Designing an antibody Fv against a lipoyl-binding domain

The target was a lipoyl-binding domain-containing protein from a Planctomycetaceae bacterium: MTAPIRLPEIGAGQATLSVSCWLVDTGELVDLGDRVVELVTASSTFDVPAPVAGRLSRIDKPLDADVAVGDILGWIEPEPGT

The starting binder was an antibody Fv: VH: EVQLVESGGGLIQPGGSLRLSCAASGFTIKKYDMSWVRQAPGKGLEWVSVINARGGTFYADSVKGRFTISRDNSKNTLYLQMSSLRAEDTAVYYCARTLYFAFDYWGQGTMVTVSS VL: DIQMTQSPFTLSASVGDRVTITCRASQSVNDFLNWYQQKPGKAPKLLIYAASNLQSGVPSRFSGSESGTDFTLTISSLQPEDFATYYCQQTLYYPHTFGQGTKVEIK

Modelled complex:
């Protein structure tokens, strides 16, 4: 069962957030809390962590995509015992 | 072992100032969002403030303009500078570490009493 | 601000009972909902994060679920060490608001 990487409010206020880069590739393993995607405004940078351990299975918000609070940015396929 | 140890609480008069410290061990505070949460005697939990991993700071409306969260990464220590203290600020103050937007480790708390 | 309303405020139960505590958010918080346990004189302890994920070291009798804006903490078979106050917390938007708490007491 895949788990979504969701964006909560991270303190950008009204500024437009966009994806500046994915810090891991599709298929790579991550641990709970690893930073997986970097978001930017004109003036600030933010990281979003993995909600579970597993493999990054899908990217829904690619480089330069605008993002908003509540959006799903990508998906992790959980690994047993991780 | 992750540990958080708060200090600096005490009795203070209304209008006074106090600085709380939270010494972290077992992890690097620079890498995490760090929060202060308070609990008035016999009452529930109230989120006070956060400093995110990138240094951005945010506050509950009840403390905005009076409290300042900060950290010293070289000392691995979180701070809460409190000023213009009021009786309603009387509480146990906890520091907490954030992992995936949940507070996974908490200190033992330090008591702040604001009374004439 | 998002209000988190817990019910019941106080719950009396016996060891072995199935206990259910409900938390309602005043608007959608997605899965950014956490559950904490607090014993008198102690700091809160994280039980459940992201609505349904069990924190490491927490017994499997604890579980969390969601339906829309309603969230449930369940203790499948209450143990003596589970008598405590439980708090929900949303973290989708600032401020990261807590529910008012549910005290679980021995019957």
């Amino acid at each position: 069962m895949t788990a979504p990487i969701r964006l909560p409010e991270i303190g950008a206020g009204q500024a437009t957030l966009s994806v500046s880069c994915w810090l891991v590739d599709t298929g790579e393993l991550v641990d709970l809390g690893d930073r997986v995607v970097e978001l930017v405004t004109a003036s600030s940078t933010f990281d979003v962590p993995a909600p579970v351990a597993g493999r990054l299975s899908r990217i829904d918000k690619p480089l330069d995509a605008d993002v908003a609070v509540g959006d799903i940015l990508g998906w992790i396929e959980p690994e047993p015992g991780t | 072992e992750v540990q958080l140890v708060e200090s600096g609480g005490g009795l203070i008069q209304p209008g006074g100032s106090l600085r709380l410290s939270c010494a972290a061990s077992g992890f690097t505070i620079k890498k995490y969002d760090m929060s202060w949460v308070r609990q008035a005697p016999g009452k529930g939990l109230e989120w006070v403030s956060v400093i995110n991993a990138r240094g951005g700071t945010f506050y509950a409306d009840s403390v905005k303009g009076r409290f300042t969260i900060s950290r010293d990464n070289s000392k691995n220590t979180l701070y809460l500078q409190m000023s213009s203290l009021r009786a309603e600020d009387t509480a146990v103050y906890y520091c907490a570490r954030t992992l995936y937007f949940a507070f996974d480790y908490w200190g033992q708390g330090t008591m702040v009493t604001v009374s004439s | 601000d998002i209000q988190m309303t817990q019910s019941p405020f106080t719950l009396s139960a016996s060891v072995g009972d199935r206990v259910t505590i409900t938390c309602r958010a005043s608007q959608s918080v997605n899965d950014f909902l956490n559950w904490y346990q607090q014993k008198p004189g102690k700091a809160p302890k994280l039980l459940i994060y992201a609505a349904s994920n069990l924190q490491s070291g927490v017994p499997s009798r604890f579980s969390g679920s969601e339906s829309g804006t309603d969230f449930t903490l369940t203790i499948s078979s209450l143990q003596p060490e589970d008598f405590a106050t439980y708090y929900c917390q949303q973290t989708l938007y600032y401020p990261h608001t807590f529910g008012q708490g549910t005290k679980v007491e021995i019957k």

The site combined loop and strand residues of the target, including R6 to G11, L32, T45 to P51, and V69. Below, H: and L: mark the binder's heavy and light chains, unprefixed residues belong to the target, and numbering is sequential along each chain. All structures and binding outcomes here were computed, and none came from an experiment.

At the start, H:R54 and H:F58 of CDR-H2 lay against T45 and G11, while CDR-H3 covered L32, P8 and P49 to P51. In the light chain, CDR-L1 met R6 to P8, CDR-L3 met P8, E9 and V69, and a framework tyrosine rested on L32. Each design was compared with the incumbent, the best design up to that point.

The first design combined H:F58L with H:F101P, and predicted binding was weaker. H:F58 had rested on G11, and H:F101 on P8 and P49. Flat aromatic rings suit both exposed glycine backbone and proline rings, so removing them probably cost close packing. The variant could not be placed reliably on the target, and neither change could be blamed alone.

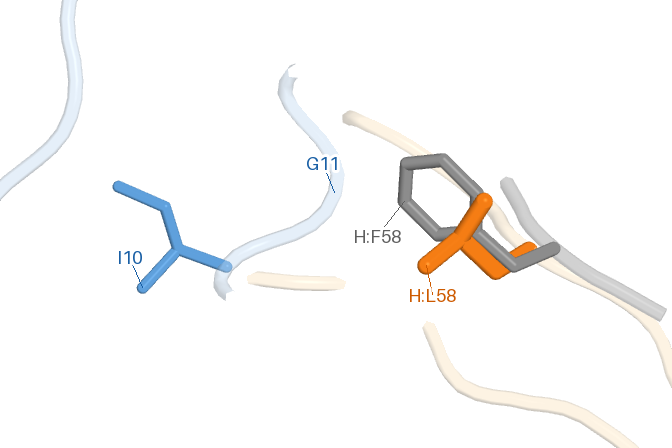
H:F58L near I10 and G11, with the old side chain in gray, the new one in orange and target residues in blue. These views use one predicted model apiece and draw its polar contacts as dashes; the discussion ignores those that don't recur across predictions.

Pairing H:R54G with L:T91F also gave a poorer predicted binder. The arginine had lain against T45, while L:T91 in CDR-L3 only grazed P8. Glycine removed a side chain and phenylalanine added bulk, but with no dependable model of the complex, the cause remained open.

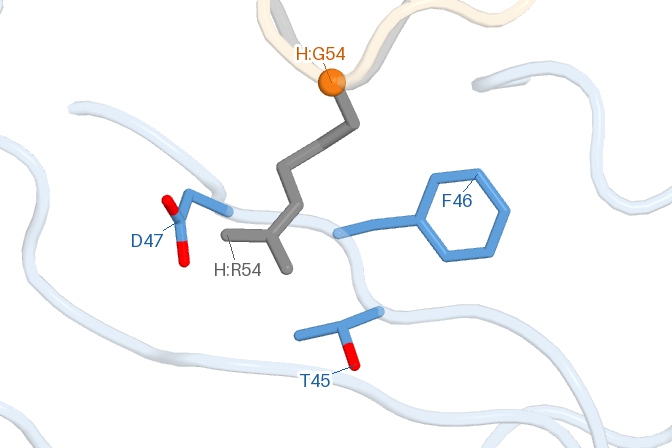
H:R54G near T45, F46 and D47, with the variant laid onto the earlier design's pose.

With H:A53D in CDR-H2, computed binding went up, and this design became the incumbent. Alanine and aspartate alike only brushed R35. A negative charge near that arginine might have been favorable, though no salt bridge formed between them. Elsewhere, L:Y49 gained a hydrogen bond to the backbone of P51, so the benefit may have been indirect.

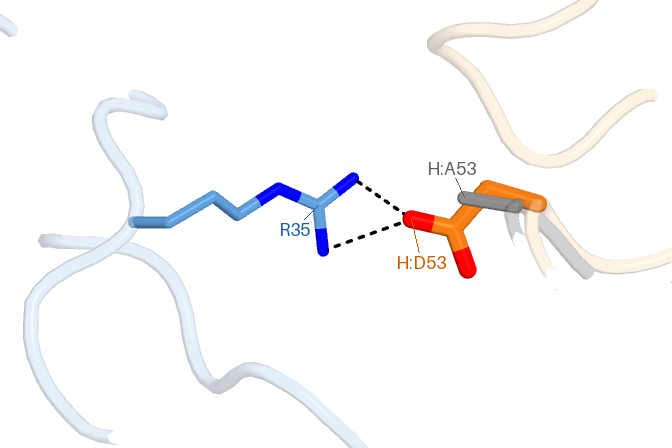
H:A53D beside R35.

H:L99M in CDR-H3 left predicted binding about the same, and the incumbent stayed. Methionine sat against L32 as leucine had, suggesting that this hydrophobic contact accepted either a branched or an unbranched side chain.

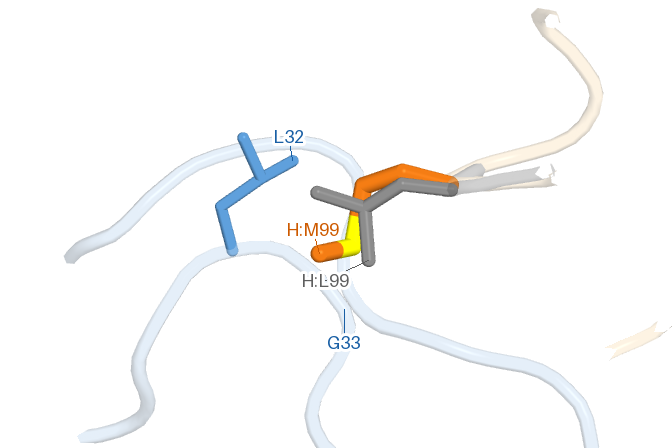
H:L99M beside L32 and G33.

Computed binding went down with L:T91P. The threonine had made only marginal contact with P8, and the variant's placement was uncertain, so contacts did not explain the loss. Proline restricts the backbone and lacks an amide hydrogen, which may have disturbed the shape of CDR-L3.

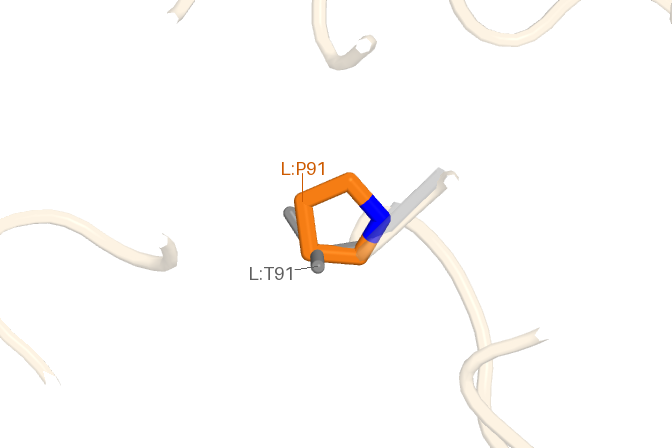
L:T91P, with no target residue close enough to be drawn.

Together, H:K31R, H:N52L and H:L99M made no appreciable difference to predicted binding and were not kept. In CDR-H1, the backbone of H:R31 hydrogen-bonded to R35, where lysine had made no lasting contact. H:L52 skimmed I10 just as asparagine had, and H:M99 reached G33 as well as L32. Added contacts did not by themselves make a better design.

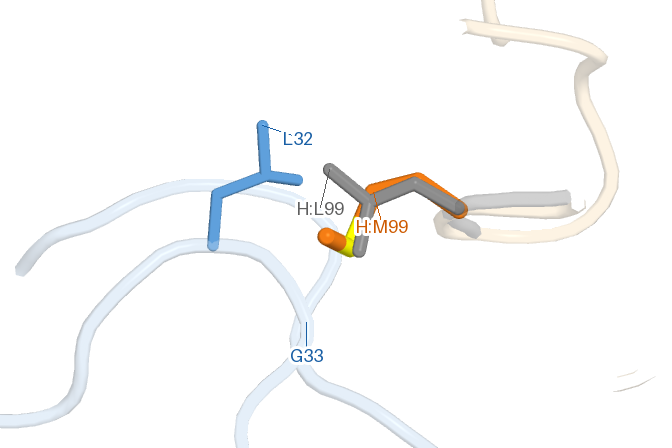
H:L99M beside L32 and G33.

The design carrying H:G56L and L:N53Y was a better predicted binder and took over as incumbent. In CDR-H2, leucine packed against F46, where glycine had offered no stable contact. In CDR-L2, tyrosine settled onto V52, which asparagine had hardly reached. Both put a larger side chain against a hydrophobic target residue, a plausible source of the gain, although their shares could not be separated.

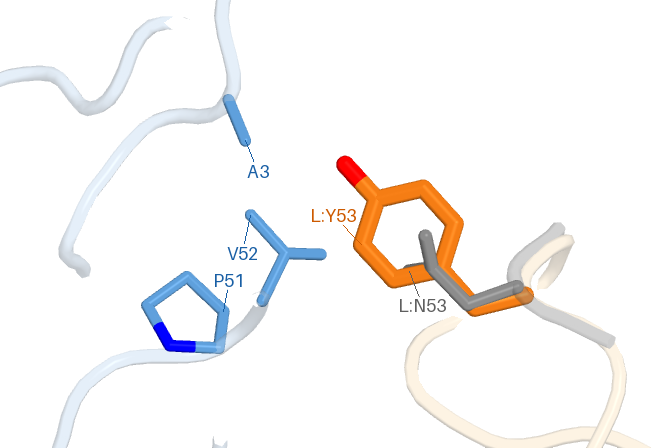
L:N53Y near A3, P51 and V52.

Predicted binding was far weaker after H:R54Y and L:Y49P. In this incumbent, H:R54 formed a salt bridge with D47 and hydrogen-bonded to the side chain and backbone of T45, despite lying near the like-charged R35. Tyrosine traded these for packing on F46 and a hydrogen bond to the D47 backbone. Proline at the framework position L:49 lost both the L32 contact and the bond to P51, and H:F101 came away from P49. New contacts elsewhere, with I10, G11 and R6, apparently could not offset damage in both chains.

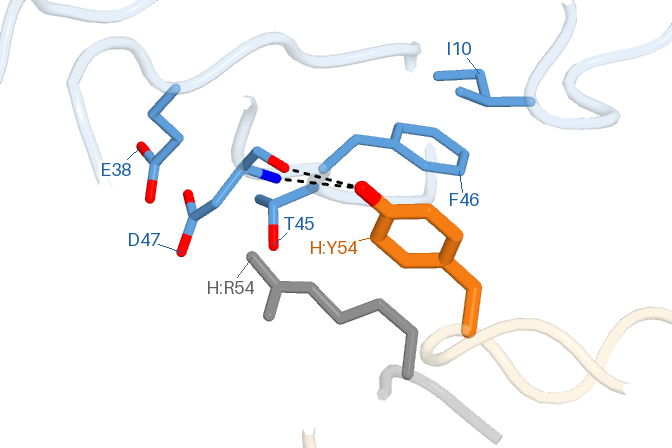
H:R54Y among I10, E38, T45, F46 and D47.

H:Y100F, which removed just a hydroxyl from CDR-H3, made a poorer predicted binder. Tyrosine had covered P49, A50 and P51, whereas phenylalanine kept the prolines and lost A50. No hydrogen bond to the target had been evident at this position in the incumbent, so the hydroxyl may have mattered for reach or for seating the ring.

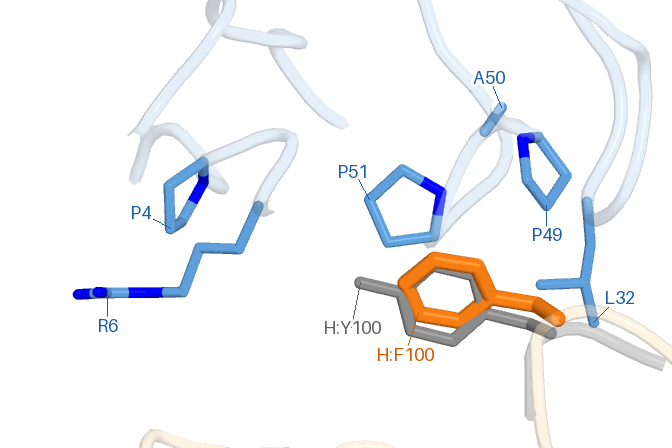
H:Y100F near P4, R6, L32, P49, A50 and P51.

When L:F32L was made in CDR-L1, computed binding went down. Phenylalanine had spanned R6, L7 and P8, but leucine held only P8. Being hydrophobic seemed insufficient here, since covering this stretch probably took the breadth of a ring.

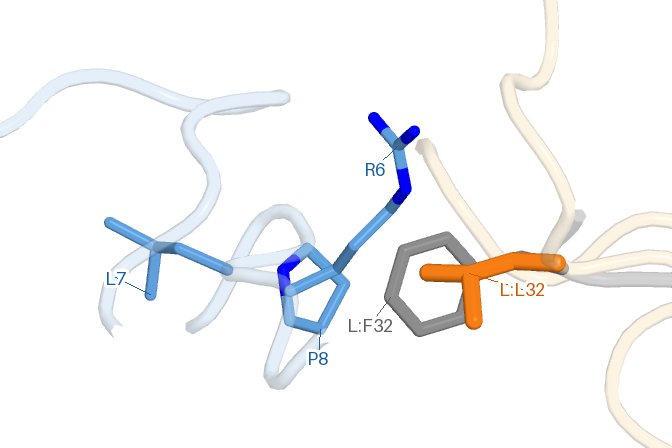
L:F32L beside R6, L7 and P8.

The combination of H:F101A, L:F32M and L:T91P was a much poorer predicted binder, with no trustworthy binding position. All three original residues had met P8, the threonine only lightly, and the phenylalanines had also covered R6, L7 and P49. Stripping both rings from around P8 probably compounded the harm already seen with L:T91P alone.

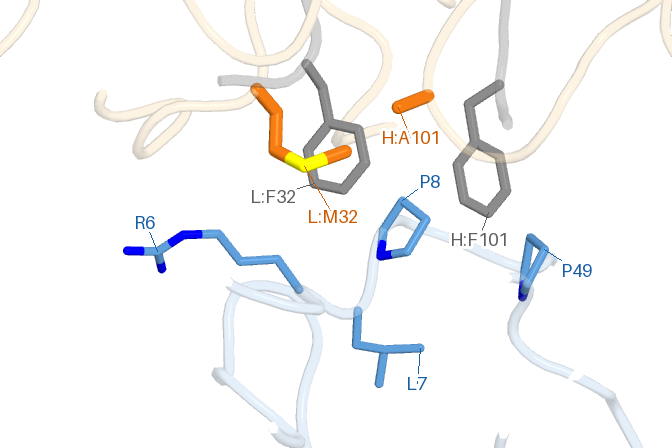
L:F32M and H:F101A near R6, L7, P8 and P49.

With H:F101L, L:Y49M and L:L92K, predicted binding was weaker. H:L101 kept P8 but no longer reached P49. L:M49 stayed on L32 but had no hydroxyl to bond with the P51 backbone. L:K92 lost P8 while retaining V69 and the backbone-to-backbone hydrogen bond with E9, which needs no particular side chain. Each change gave up a contact with a target proline, so any of them could have contributed.

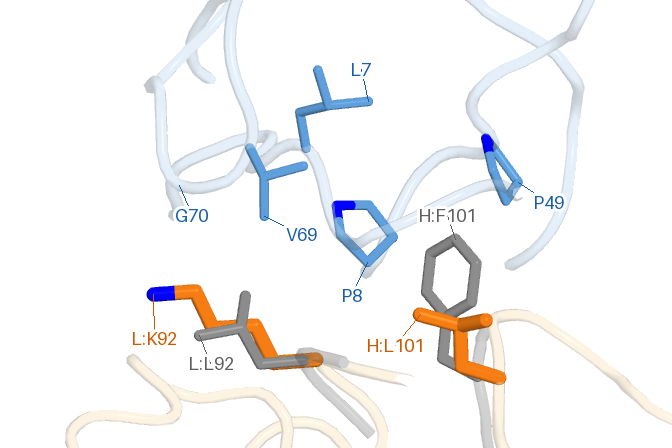
L:L92K and H:F101L near L7, P8, P49, V69 and G70.

Computed binding went up with H:K31R, H:L99M and L:N30L, and all three passed into the new incumbent. H:R31 lightly touched R35, which lysine had not steadily done, and H:M99 kept the contact with L32. In CDR-L1, L:L30 lay against G70, whereas asparagine had lain against R6. Elsewhere, H:R54 gained a salt bridge with E38, and L:Y94 came to rest on I10. The two heavy-chain changes had appeared earlier in a neutral design, which pointed toward L:N30L, but it was never tested alone.

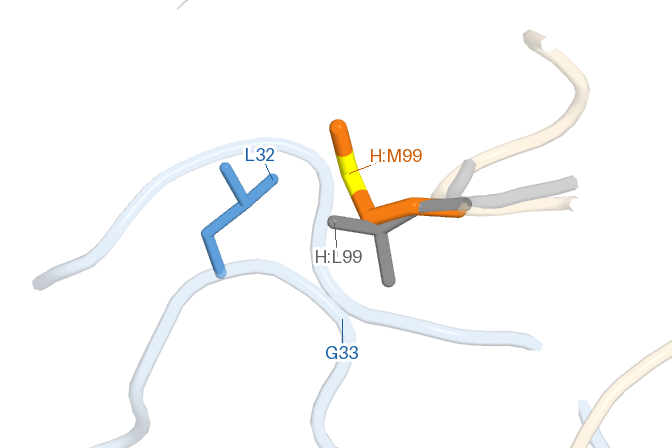
H:L99M beside L32 and G33.

A design with H:Y32W, H:R54L and L:S52D was a poorer predicted binder. Leucine at H:54 packed on T45 and F46 but gave up the salt bridges with E38 and D47 and the hydrogen bonds to T45. The tryptophan in CDR-H1 just grazed R35, where tyrosine had made no steady contact, and L:52 in CDR-L2 stayed off the target with either side chain. H:Y100 also slipped from A50.

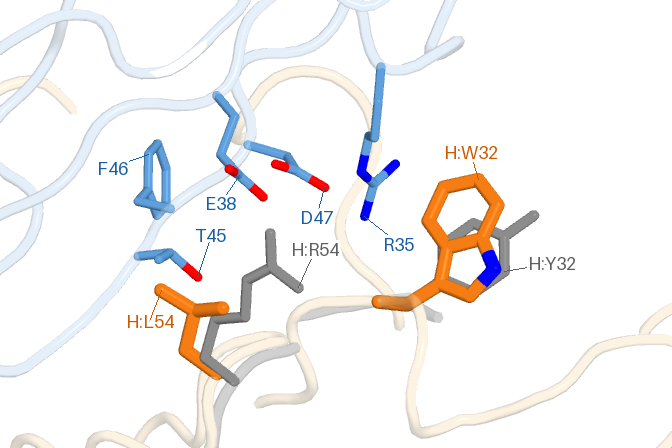
H:R54L and H:Y32W near R35, E38, T45, F46 and D47.

H:R54L and L:S52D, without the tryptophan, again gave weaker predicted binding, so that bulky residue was not needed for a loss. L:D52 remained out of contact, and H:L54 again exchanged polar bonds for packing on T45 and F46. An unfavorable approach of H:D53 to the like-charged D47 disappeared, but this was evidently not enough to compensate.

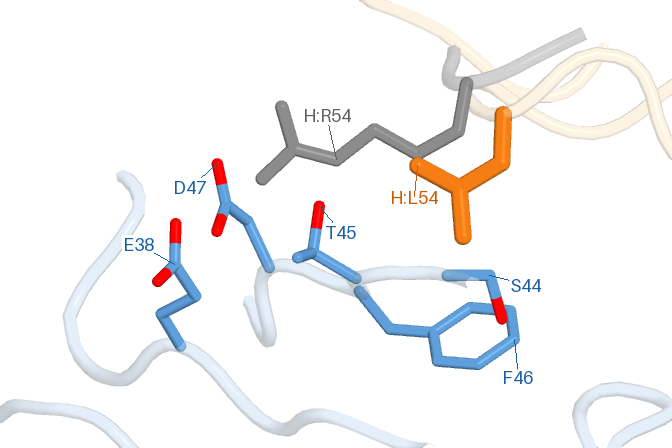
H:R54L near E38, S44, T45, F46 and D47.

When H:R54L was paired with H:K30R, computed binding went down once more. Neither lysine nor arginine at H:30 in CDR-H1 engaged the target, and H:L54 behaved as before. H:M99 gained G33 and H:Y100 bonded to the R6 backbone, without rescuing the design. H:R54L was common to these three designs, making the loss of arginine's charge pairing and hydrogen bonds the likeliest explanation.

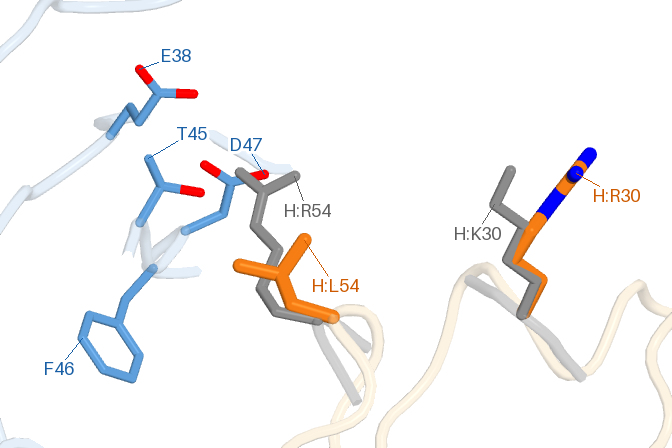
H:R54L and H:K30R, with E38, T45, F46 and D47.

For H:R54G with H:F101P, predicted binding was weaker. Glycine lost the arginine's polar bonds and only skirted S44, T45 and F46, while proline kept P8 but lost P49. H:Y100 also left A50, and L:L92 left P8. H:N52 and H:D53 found hydrogen bonds to the backbones of I10 and D47, and H:M99 reached G33, but these seemed poor substitutes for what the two large side chains had supplied.

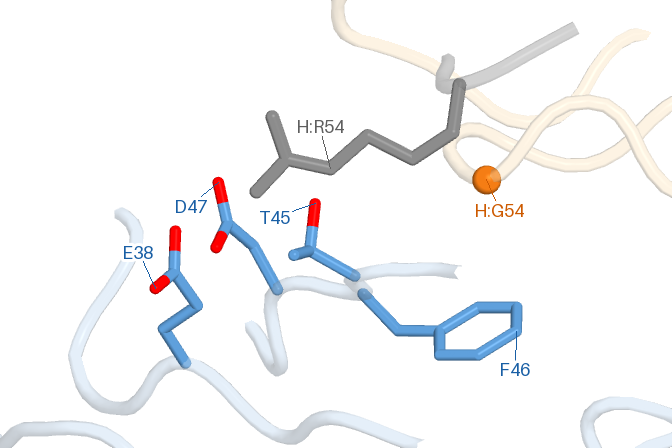
H:R54G near E38, T45, F46 and D47.

H:Y100H, H:F101Y and L:Y93N together produced a far poorer predicted binder. Histidine lay against L32 and P51, abandoning P49 and A50. In CDR-L3, asparagine scarcely met E9, where tyrosine had covered both E9 and V69. H:Y101 preserved the contacts with P8 and P49, so the two smaller, more polar replacements were the likelier causes. The losses spread, as L:Y49 lost its bond to P51, L:L92 left V69 and L:Y94 left I10.

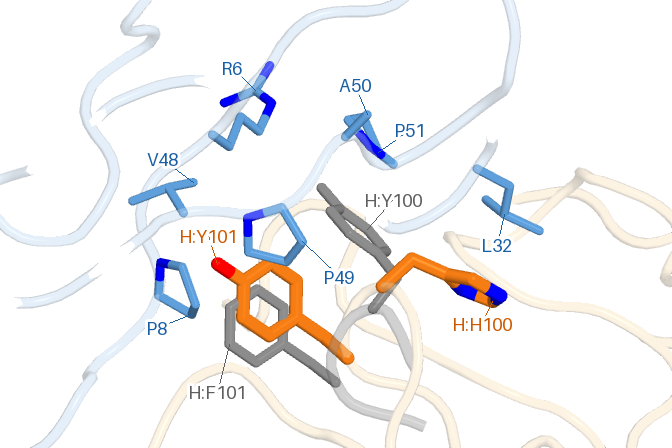
H:Y100H and H:F101Y near R6, P8, L32, V48, P49, A50 and P51.

The best design overall carried H:K31R, H:A53D, H:G56L, H:L99M, L:N30L and L:N53Y. Its predicted binding was far stronger than that of the starting Fv, although its modelled interface was only moderately certain. Its sequence was: VH: EVQLVESGGGLIQPGGSLRLSCAASGFTIKRYDMSWVRQAPGKGLEWVSVINDRGLTFYADSVKGRFTISRDNSKNTLYLQMSSLRAEDTAVYYCARTMYFAFDYWGQGTMVTVSS VL: DIQMTQSPFTLSASVGDRVTITCRASQSVLDFLNWYQQKPGKAPKLLIYAASYLQSGVPSRFSGSESGTDFTLTISSLQPEDFATYYCQQTLYYPHTFGQGTKVEIK

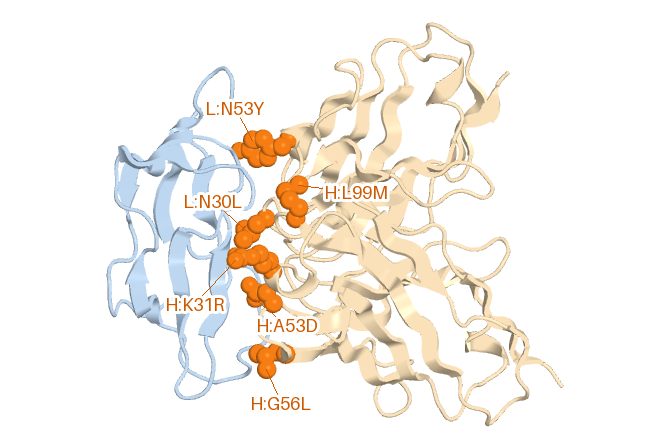
The whole final complex, with the target in pale blue, the binder in pale orange and side chains that differ from the start as orange spheres.

For this target, the predictions favored aromatic rings over the proline-rich surface: phenylalanine at L:32 across R6 to P8, tyrosine at H:100 across P49 to P51, and a ring at H:101 between P8 and P49. The first two were supported by single changes, the third only by combinations. With the same caveat about combined changes, they favored keeping L:Y49 on L32 and P51, H:F58 on G11, and L:L92 and L:Y93 around E9 and V69, where L:Y94 also bonded to E9.

The charged part of the site appeared to want arginine at H:54, pairing with E38 and D47 and hydrogen-bonding to T45, while the unchanged L:D31 paired with R6. Aspartate was preferred to alanine at H:53, despite its closeness to D47. Around this core, the better predicted binders placed leucine at H:56 against F46, tyrosine at L:53 against V52 and leucine at L:30 against G70, with either leucine or methionine at H:99 against L32. The predictions argued against shrinking the central rings, trading the charge of H:R54 for hydrophobic packing, and introducing proline at L:91, and probably at L:49 or H:101 as well.